The binder covered a surface of the type II toxin-antitoxin system YafQ family toxin that ran from its N-terminal helices, across several strands, to a tryptophan-bearing loop.

Target sequence: MLLPEYTPAFARDIKKLQKKRVNLEHLKSVTELILENSPDSMEELRRRHRMHTLKGNWAGAKECHVANAGDWLLIWRTSKTHAYFLRTGTHDDLF

Starting design, an 89-residue minibinder: MEVIKMKVKYNGKEVEVKLIKNGGNIARLDIDEKVFLVIKKNGIVVYDDKGEKVDVEIPKKVLKAIKKYFKEEKKGAKEDIKAAAELLQ

Here is the predicted structure of the unmutated complex.
Amino acid sequence: MLLPEYTPAFARDIKKLQKKRVNLEHLKSVTELILENSPDSMEELRRRHRMHTLKGNWAGAKECHVANAGDWLLIWRTSKTHAYFLRTGTHDDLF
Amino acid sequence: MEVIKMKVKYNGKEVEVKLIKNGGNIARLDIDEKVFLVIKKNGIVVYDDKGEKVDVEIPKKVLKAIKKYFKEEKKGAKEDIKAAAELLQ
């Protein structure tokens, strides 16, 4: 199980979502899968959340869709010990 | 997303370095065709592209830019991070 680290940018993204009164339970569930970092949790991220590896300036980071509907992305990176949560929000916010 | 490009002398050669500001206490550092993750903890910690902690010499000009970036992101960030952690736990 990985330890979480939240970047200042991610924390600002969360603050924005909180001010809009967005229900964060989907995001919480996805972050728990990332922190578990098991074969089963990774397969769920691939199948249910369309997890994939980013390219360009985000190379080395992964992206997934937080919920089935809507435009809500999560971007993160991992080391052997930590998951670093980088950004969350709409495609236009992040790209 | 902000990218800082600079040219530095590295192992006797001039190389292009990219510092990519990924999140306020985390940056991607591309130097001499290698990719590193640089993190502000108690000091600066560097990881390679496989997530292993590495001891790599960072050119002085690059290190100064990294420290400036981390310093600029400092105010208010601690409270925001604490709040985010509480909401996700």

All structures and effects on binding were a prediction model's estimates, presumably reasonable but never measured. Each step was made on the template, the best design so far, and its mutations were carried forward only where stated.

In step 1, Leu88→Gln was predicted to lower affinity. In the binder's second helix, the leucine had nestled among target Tyr6, Phe10, Leu27 and Lys28, whereas the variant could not be placed reliably. A polar amide was probably a poor match for this largely hydrophobic pocket.

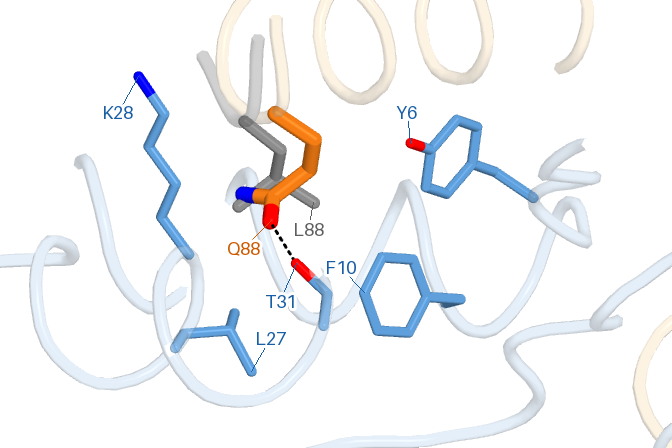
Leu88→Gln, with the old side chain gray, the new one orange, and target Tyr6, Phe10, Leu27 and Lys28 blue. Only one of the repeated predictions is pictured each time, with dashes for its possible hydrogen bonds; some don't hold up in repeat predictions, and the text doesn't count them.

With Asn22→Pro, Glu72→Asn and Glu73→Ala in place at step 2, the binder was expected to underperform the template. Proline kept the loop's contact with target Trp58, position 72 made no lasting contact in either form, and Ala73 gave up a salt bridge to target Arg12. Either loop stiffening or the lost charge pair could have contributed.

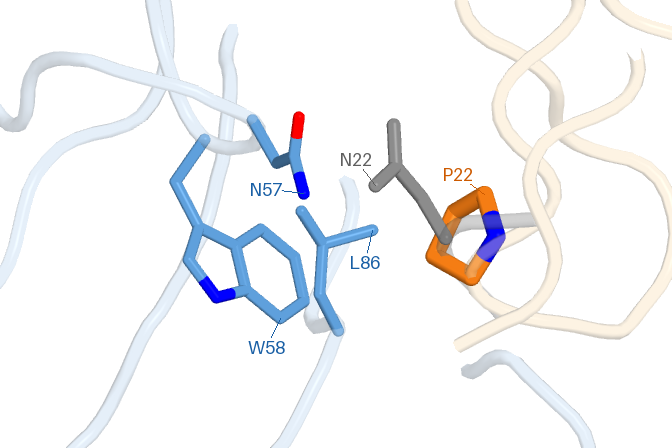
Asn22→Pro beside target Asn57, Trp58 and Leu86.

The model estimated that Ala77→Arg, in step 3, diminished binding. This second-helix alanine had rested against target Pro8, and no dependable binding arrangement emerged with arginine. The spot probably left little room for a long, charged side chain.

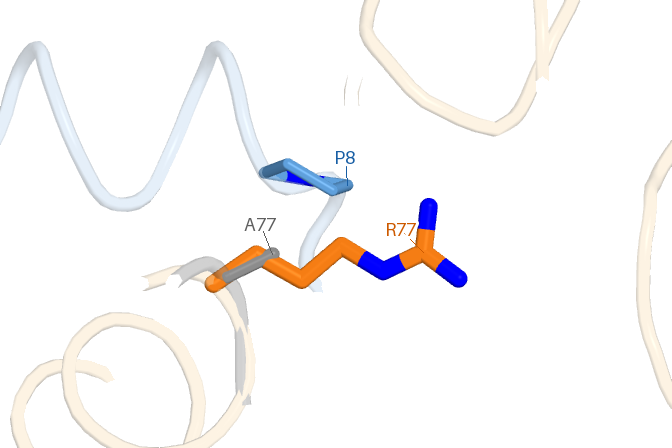
Ala77→Arg beside target Pro8.

Step 4 combined Met1→Gln, Glu73→Ala and Asp80→Leu, and the predicted hold was about as tight as before. Gln1 retained target Trp58 but lost Asn57, while Ala73 only grazed target Pro8 and Arg12. In the second helix, Leu80 replaced a salt bridge to target Lys15 with packing against it. Neither salt bridge therefore seemed essential, although the new packing may have offset a loss.

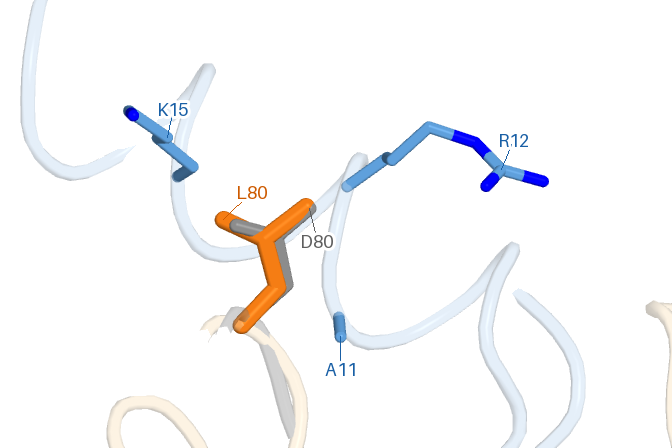
Asp80→Leu near target Ala11, Arg12 and Lys15.

After Leu37→Ala in step 5, affinity was expected to stay about level. On the binder's fourth strand, leucine had touched target Arg77 and Tyr84, and alanine reached only Arg77. Binder Lys41 gained a hydrogen bond to target Tyr84, possibly compensating, while binder Ile26 lost contact with target Thr7.

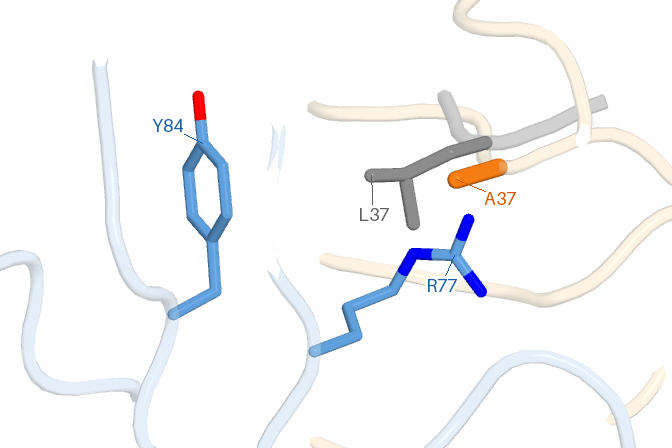
Leu37→Ala opposite target Arg77 and Tyr84.

Carrying Gly23→Asn, the step 6 binder fell short of the template in predicted binding. The backbone of this loop glycine had formed hydrogen bonds to target Thr7 and to the backbone of Ala9. Asparagine instead leaned on target Ala9 and Arg87, and binder Glu73 lost its salt bridge to target Arg12. Adding a side chain probably hindered the close backbone approach that glycine allowed.

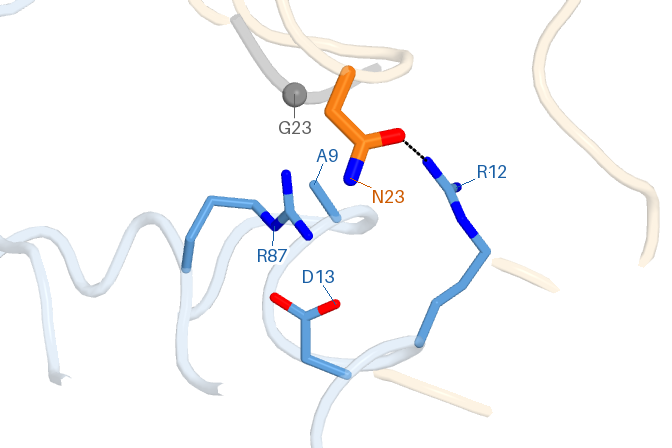
Gly23→Asn near target Ala9, Arg12, Asp13 and Arg87, with the old binder laid onto the new pose.

For step 7, the model estimated that Met1→His, Asp80→Trp and Ile81→Thr greatly diminished binding. Met1 had touched target Asn57 and Trp58, Asp80 had paired with target Lys15, and Ile81 had covered target Thr7 and Pro8. The variant had no trustworthy placement. Added bulk beside a less hydrophobic residue might have unseated the second helix, but no single mutation could be blamed.

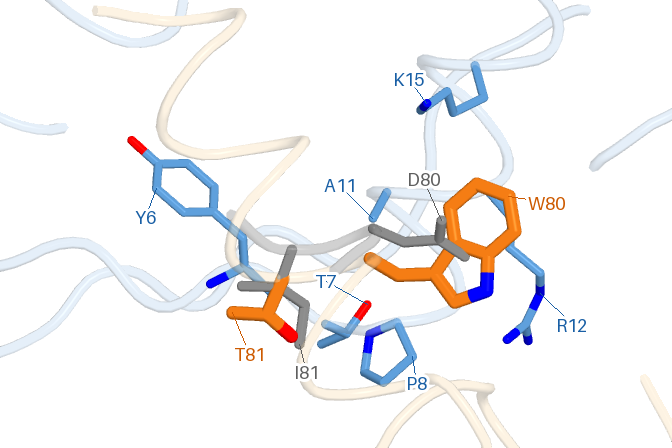
Asp80→Trp and Ile81→Thr near target Tyr6, Thr7, Pro8 and Lys15.

The mutation in step 8 was Gly24→Lys, and the modelled hold became much looser. The loop glycine had only brushed target Pro8, yet with lysine the model could not settle on a complex. So light a contact did not explain the loss; the loop may have needed glycine's small size or backbone freedom.

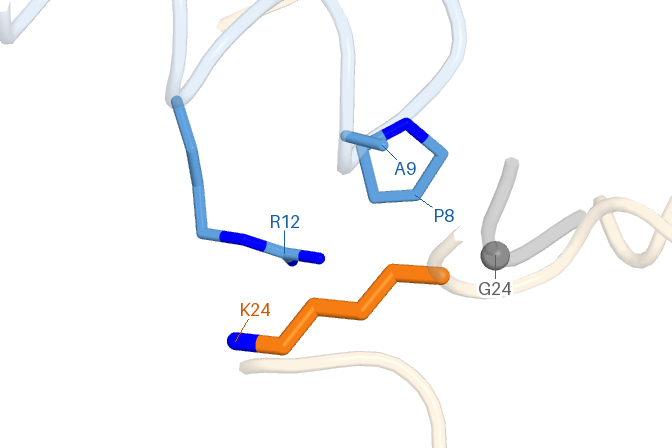
Gly24→Lys near target Pro8, Ala9 and Arg12, with the variant laid onto the earlier design's pose.

Following Lys18→Phe, Gly23→Asn and Leu87→Ile in step 9, affinity was predicted to decrease. Lys18, on the second strand, had skimmed target Asn57, and Leu87, in the second helix, had lain against target Gln18 and Leu24. The variant's position was too uncertain to assign new contacts. Because Gly23→Asn had been unfavorable alone, the other two mutations could not be judged.

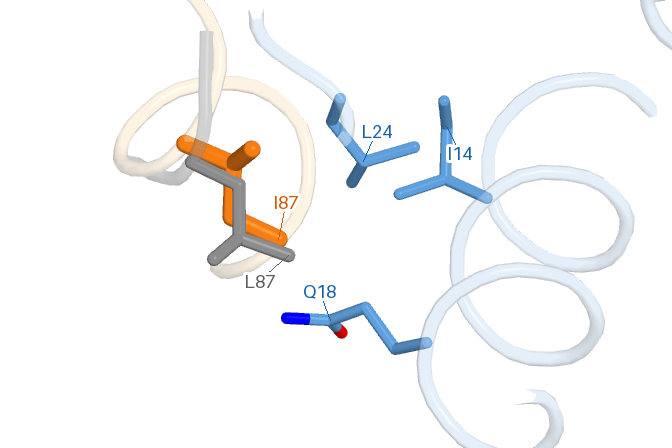
Leu87→Ile beside target Ile14, Gln18 and Leu24.

With Val54→Ile at step 10, the binder roughly matched the template in the prediction. Neither residue at this loop position engaged the target consistently, as suited a neutral, conservative exchange. Binder Met1 also lost its contacts with target Asn57 and Trp58, suggesting that they contributed little.

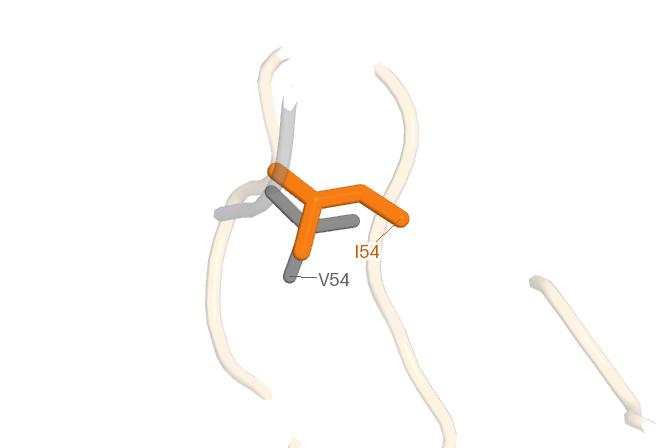
Val54→Ile, with the old binder laid onto the new pose and no target residue close enough to draw.

In step 11, the model estimated that Asn22→Gln greatly boosted binding. Glutamine preserved the loop's packing against target Trp58 and added a hydrogen bond to the backbone of target Asn57. Its extra methylene probably brought the amide within reach of that partner. The gain came even though binder Glu73 lost its salt bridge to target Arg12 and binder Lys74 now sat near that like charge. This variant became the template.

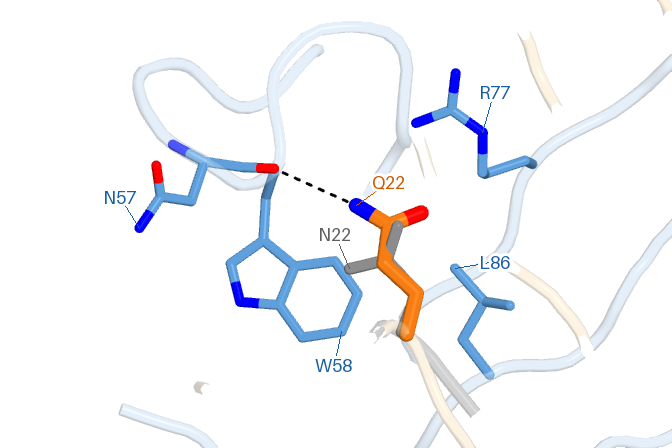
Asn22→Gln among target Asn57, Trp58, Arg77 and Leu86.

Step 12 introduced Met1→Leu, Gly23→Tyr and Ala84→Trp, and the computed hold was far looser. Met1 had touched target Asn57 and Trp58, Gly23 had bonded to the backbone of target Ala9, and Ala84 had fitted against target Ala11 and Ile14. No credible complex was obtained. Aromatic rings at two closely fitting positions plausibly caused crowding, though their effects were not separated.

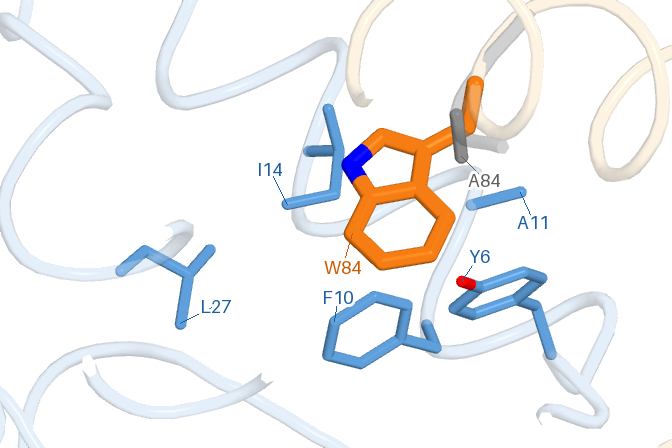
Ala84→Trp near target Tyr6, Phe10, Ala11, Ile14 and Leu27.

With Ile81→Ala in step 13, affinity was expected to fall. Isoleucine had extended from the second helix onto target Tyr6, Thr7 and Pro8, whereas alanine scarcely reached target Tyr6 and Ala11. Binder Asn25 also lost contact with target Thr7. This patch apparently needed more hydrophobic bulk than a methyl group supplied.

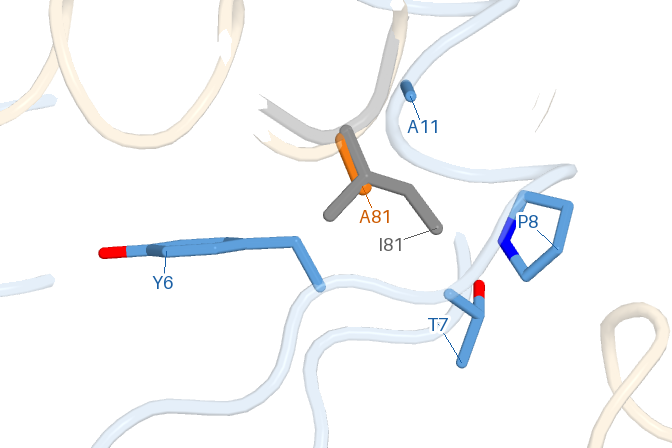
Ile81→Ala facing target Tyr6, Thr7, Pro8 and Ala11.

Bearing Val3→Ala, Lys18→Arg and Lys74→Glu, the step 14 binder was predicted to perform much like the template. Ala3 lost a faint first-strand contact with target Asn57, Arg18 formed a hydrogen bond to that residue, and Glu74 removed the positive charge beside target Arg12. Elsewhere, binder Glu73 regained its salt bridge, but losses included the bond from binder Arg28 to target Ala59 and the contact of binder Tyr47 with target Ser79. Gains and losses may have cancelled.

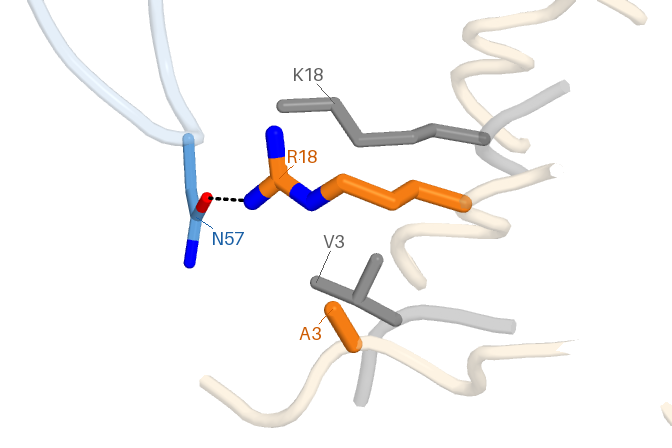
Lys18→Arg and Val3→Ala beside target Asn57.

The model estimated that Arg28→Gln, Val35→Ala and Glu73→Gln, in step 15, strengthened binding. On the third strand, Arg28 had bonded to the backbone of target Gly56 and Ala59; Gln28 instead lay against Ala59 and hydrogen-bonded to target Arg77. Binder Gln22 gained a bond to the backbone of target Ala59, and binder Ile26 met target Arg77. Position 35 still had no steady partner, and position 73 stayed against target Pro8. A neutral amide may have suited the neighborhood of target Arg77 better than another positive charge, although that mutation was not tested alone. All three entered the template.

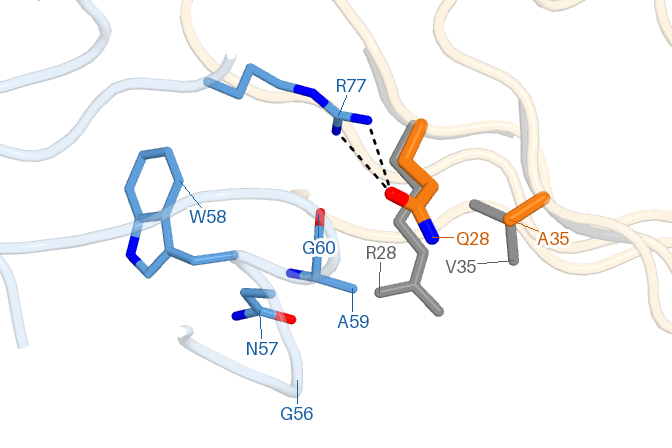
Arg28→Gln and Val35→Ala near target Gly56, Asn57, Trp58, Ala59 and Arg77.

Step 16 made the mutation Ile20→Ala, leaving the predicted hold essentially unchanged. The smaller second-strand residue still touched target Asn57, as binder Val3 now did, while binder Asn25 and Ile26 lost target Thr7 and Arg77, respectively. A large side chain seemed unnecessary here.

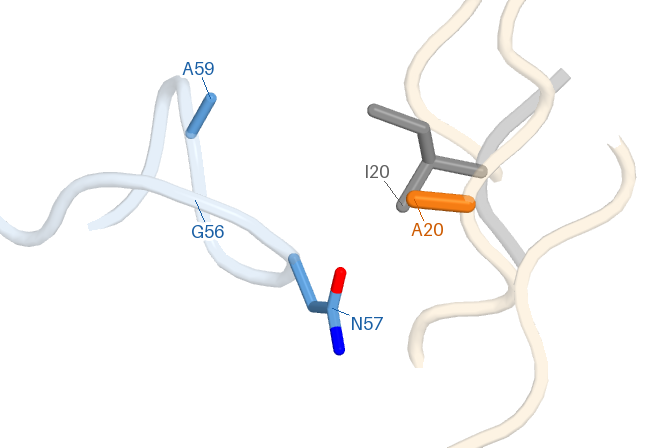
Ile20→Ala near target Gly56, Asn57 and Ala59.

After Gln28→Arg, Glu52→Asp and Ile81→Val in step 17, computed affinity decreased. Arg28 bonded to the backbone of target Ala59 but lost glutamine's bond to target Arg77. Asp52, in a loop, preserved the salt bridge to target Lys80, and Val81 kept target Tyr6 and Pro8 but not Thr7. Binder Gln22 also lost its bond to target Ala59. The result agreed with the earlier trends at positions 28 and 81 without isolating either.

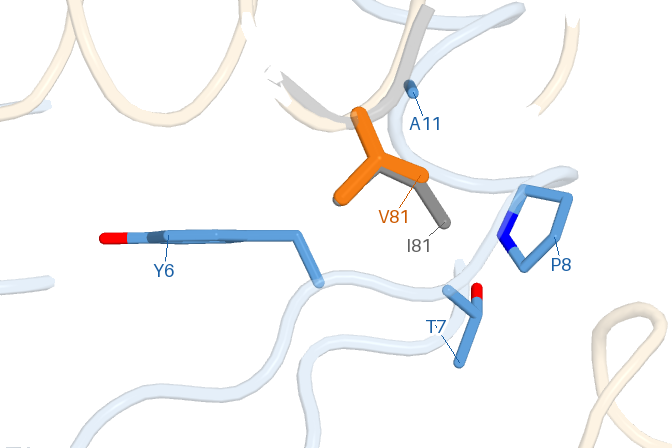
Ile81→Val facing target Tyr6, Thr7, Pro8 and Ala11.

With Gln22→Tyr at step 18, the binder was predicted to fall far behind the template. Glutamine had hydrogen-bonded to target Arg77 and the backbone of target Asn57 and Ala59. Tyrosine pressed against target Trp58 and Leu86 but made none of those bonds, and binder Gly23 lost its backbone bond to target Ala9. The ring probably displaced the loop, at a cost that new hydrogen bonds from binder Lys18 and Gln28 did not repay.

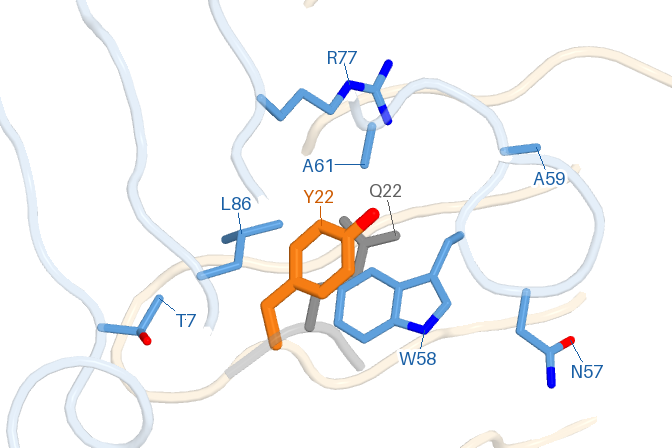
Gln22→Tyr among target Asn57, Trp58, Ala59, Arg77 and Leu86.

In step 19, the model estimated that Leu37→Ile improved binding. Isoleucine kept contact with target Arg77 but not Tyr84, just as alanine had without benefit. Binder Lys18 gained a hydrogen bond to target Asn57, binder Gln28 gained one to the backbone of target Gly56, and binder Ile26 exchanged target Arg77 for Thr7. Binder Gln22 lost its bond to target Ala59, and binder Lys41 its salt bridge to target Glu5. These exchanges offered no clear explanation, though a β-branched residue may have suited the strand better. The mutation was kept.

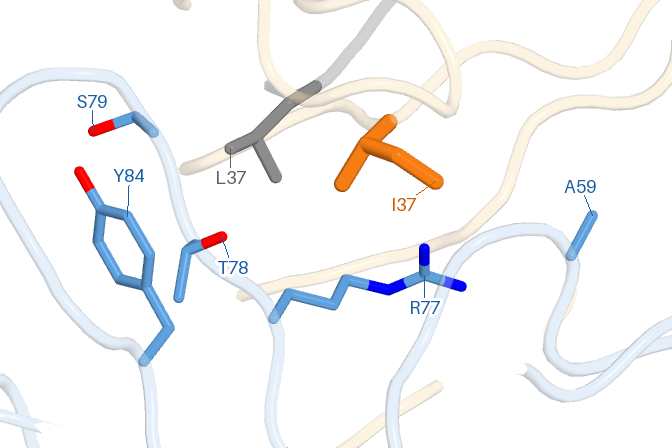
Leu37→Ile near target Ala59, Arg77, Ser79 and Tyr84.

The best design thus carried Asn22→Gln, Arg28→Gln, Val35→Ala, Leu37→Ile and Glu73→Gln. It was predicted to bind far better than the starting design, with a confidently modelled interface.

Final sequence: MEVIKMKVKYNGKEVEVKLIKQGGNIAQLDIDEKAFIVIKKNGIVVYDDKGEKVDVEIPKKVLKAIKKYFKEQKKGAKEDIKAAAELLQ

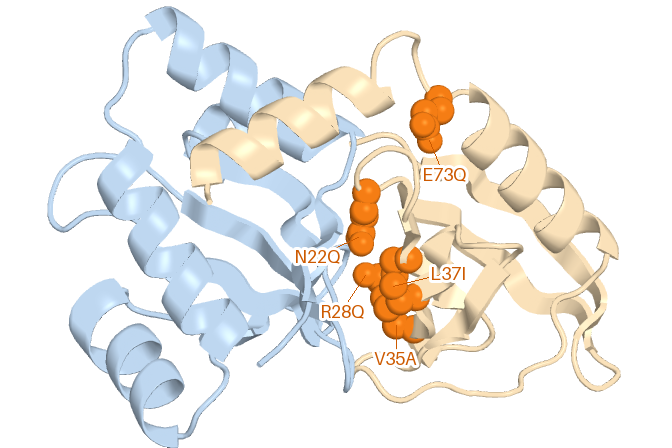
The whole final complex, with the target pale blue, the binder pale orange, and side chains that differ from the start as orange spheres.

Overall, the predictions favored glutamines at binder positions 22 and 28, whose amides bonded to target Arg77 and the backbone of the target loop from Gly56 to Ala59. The evidence was strongest at 22, where both the shorter asparagine and the bulkier tyrosine fared far worse. They also favored glycine at binder positions 23 and 24, isoleucine at 37, and a hydrophobic helix face with Ile81 and Leu88 against the target's N-terminal region, alongside alanine at 77 and probably 84. The binder's salt bridges from 73 and 80, and its side chains at 1, 20 and 54, appeared more replaceable. The predictions argued against enlarging the loop glycines or the closely fitted alanines, shrinking Ile81, and putting a polar side chain in the pocket filled by Leu88.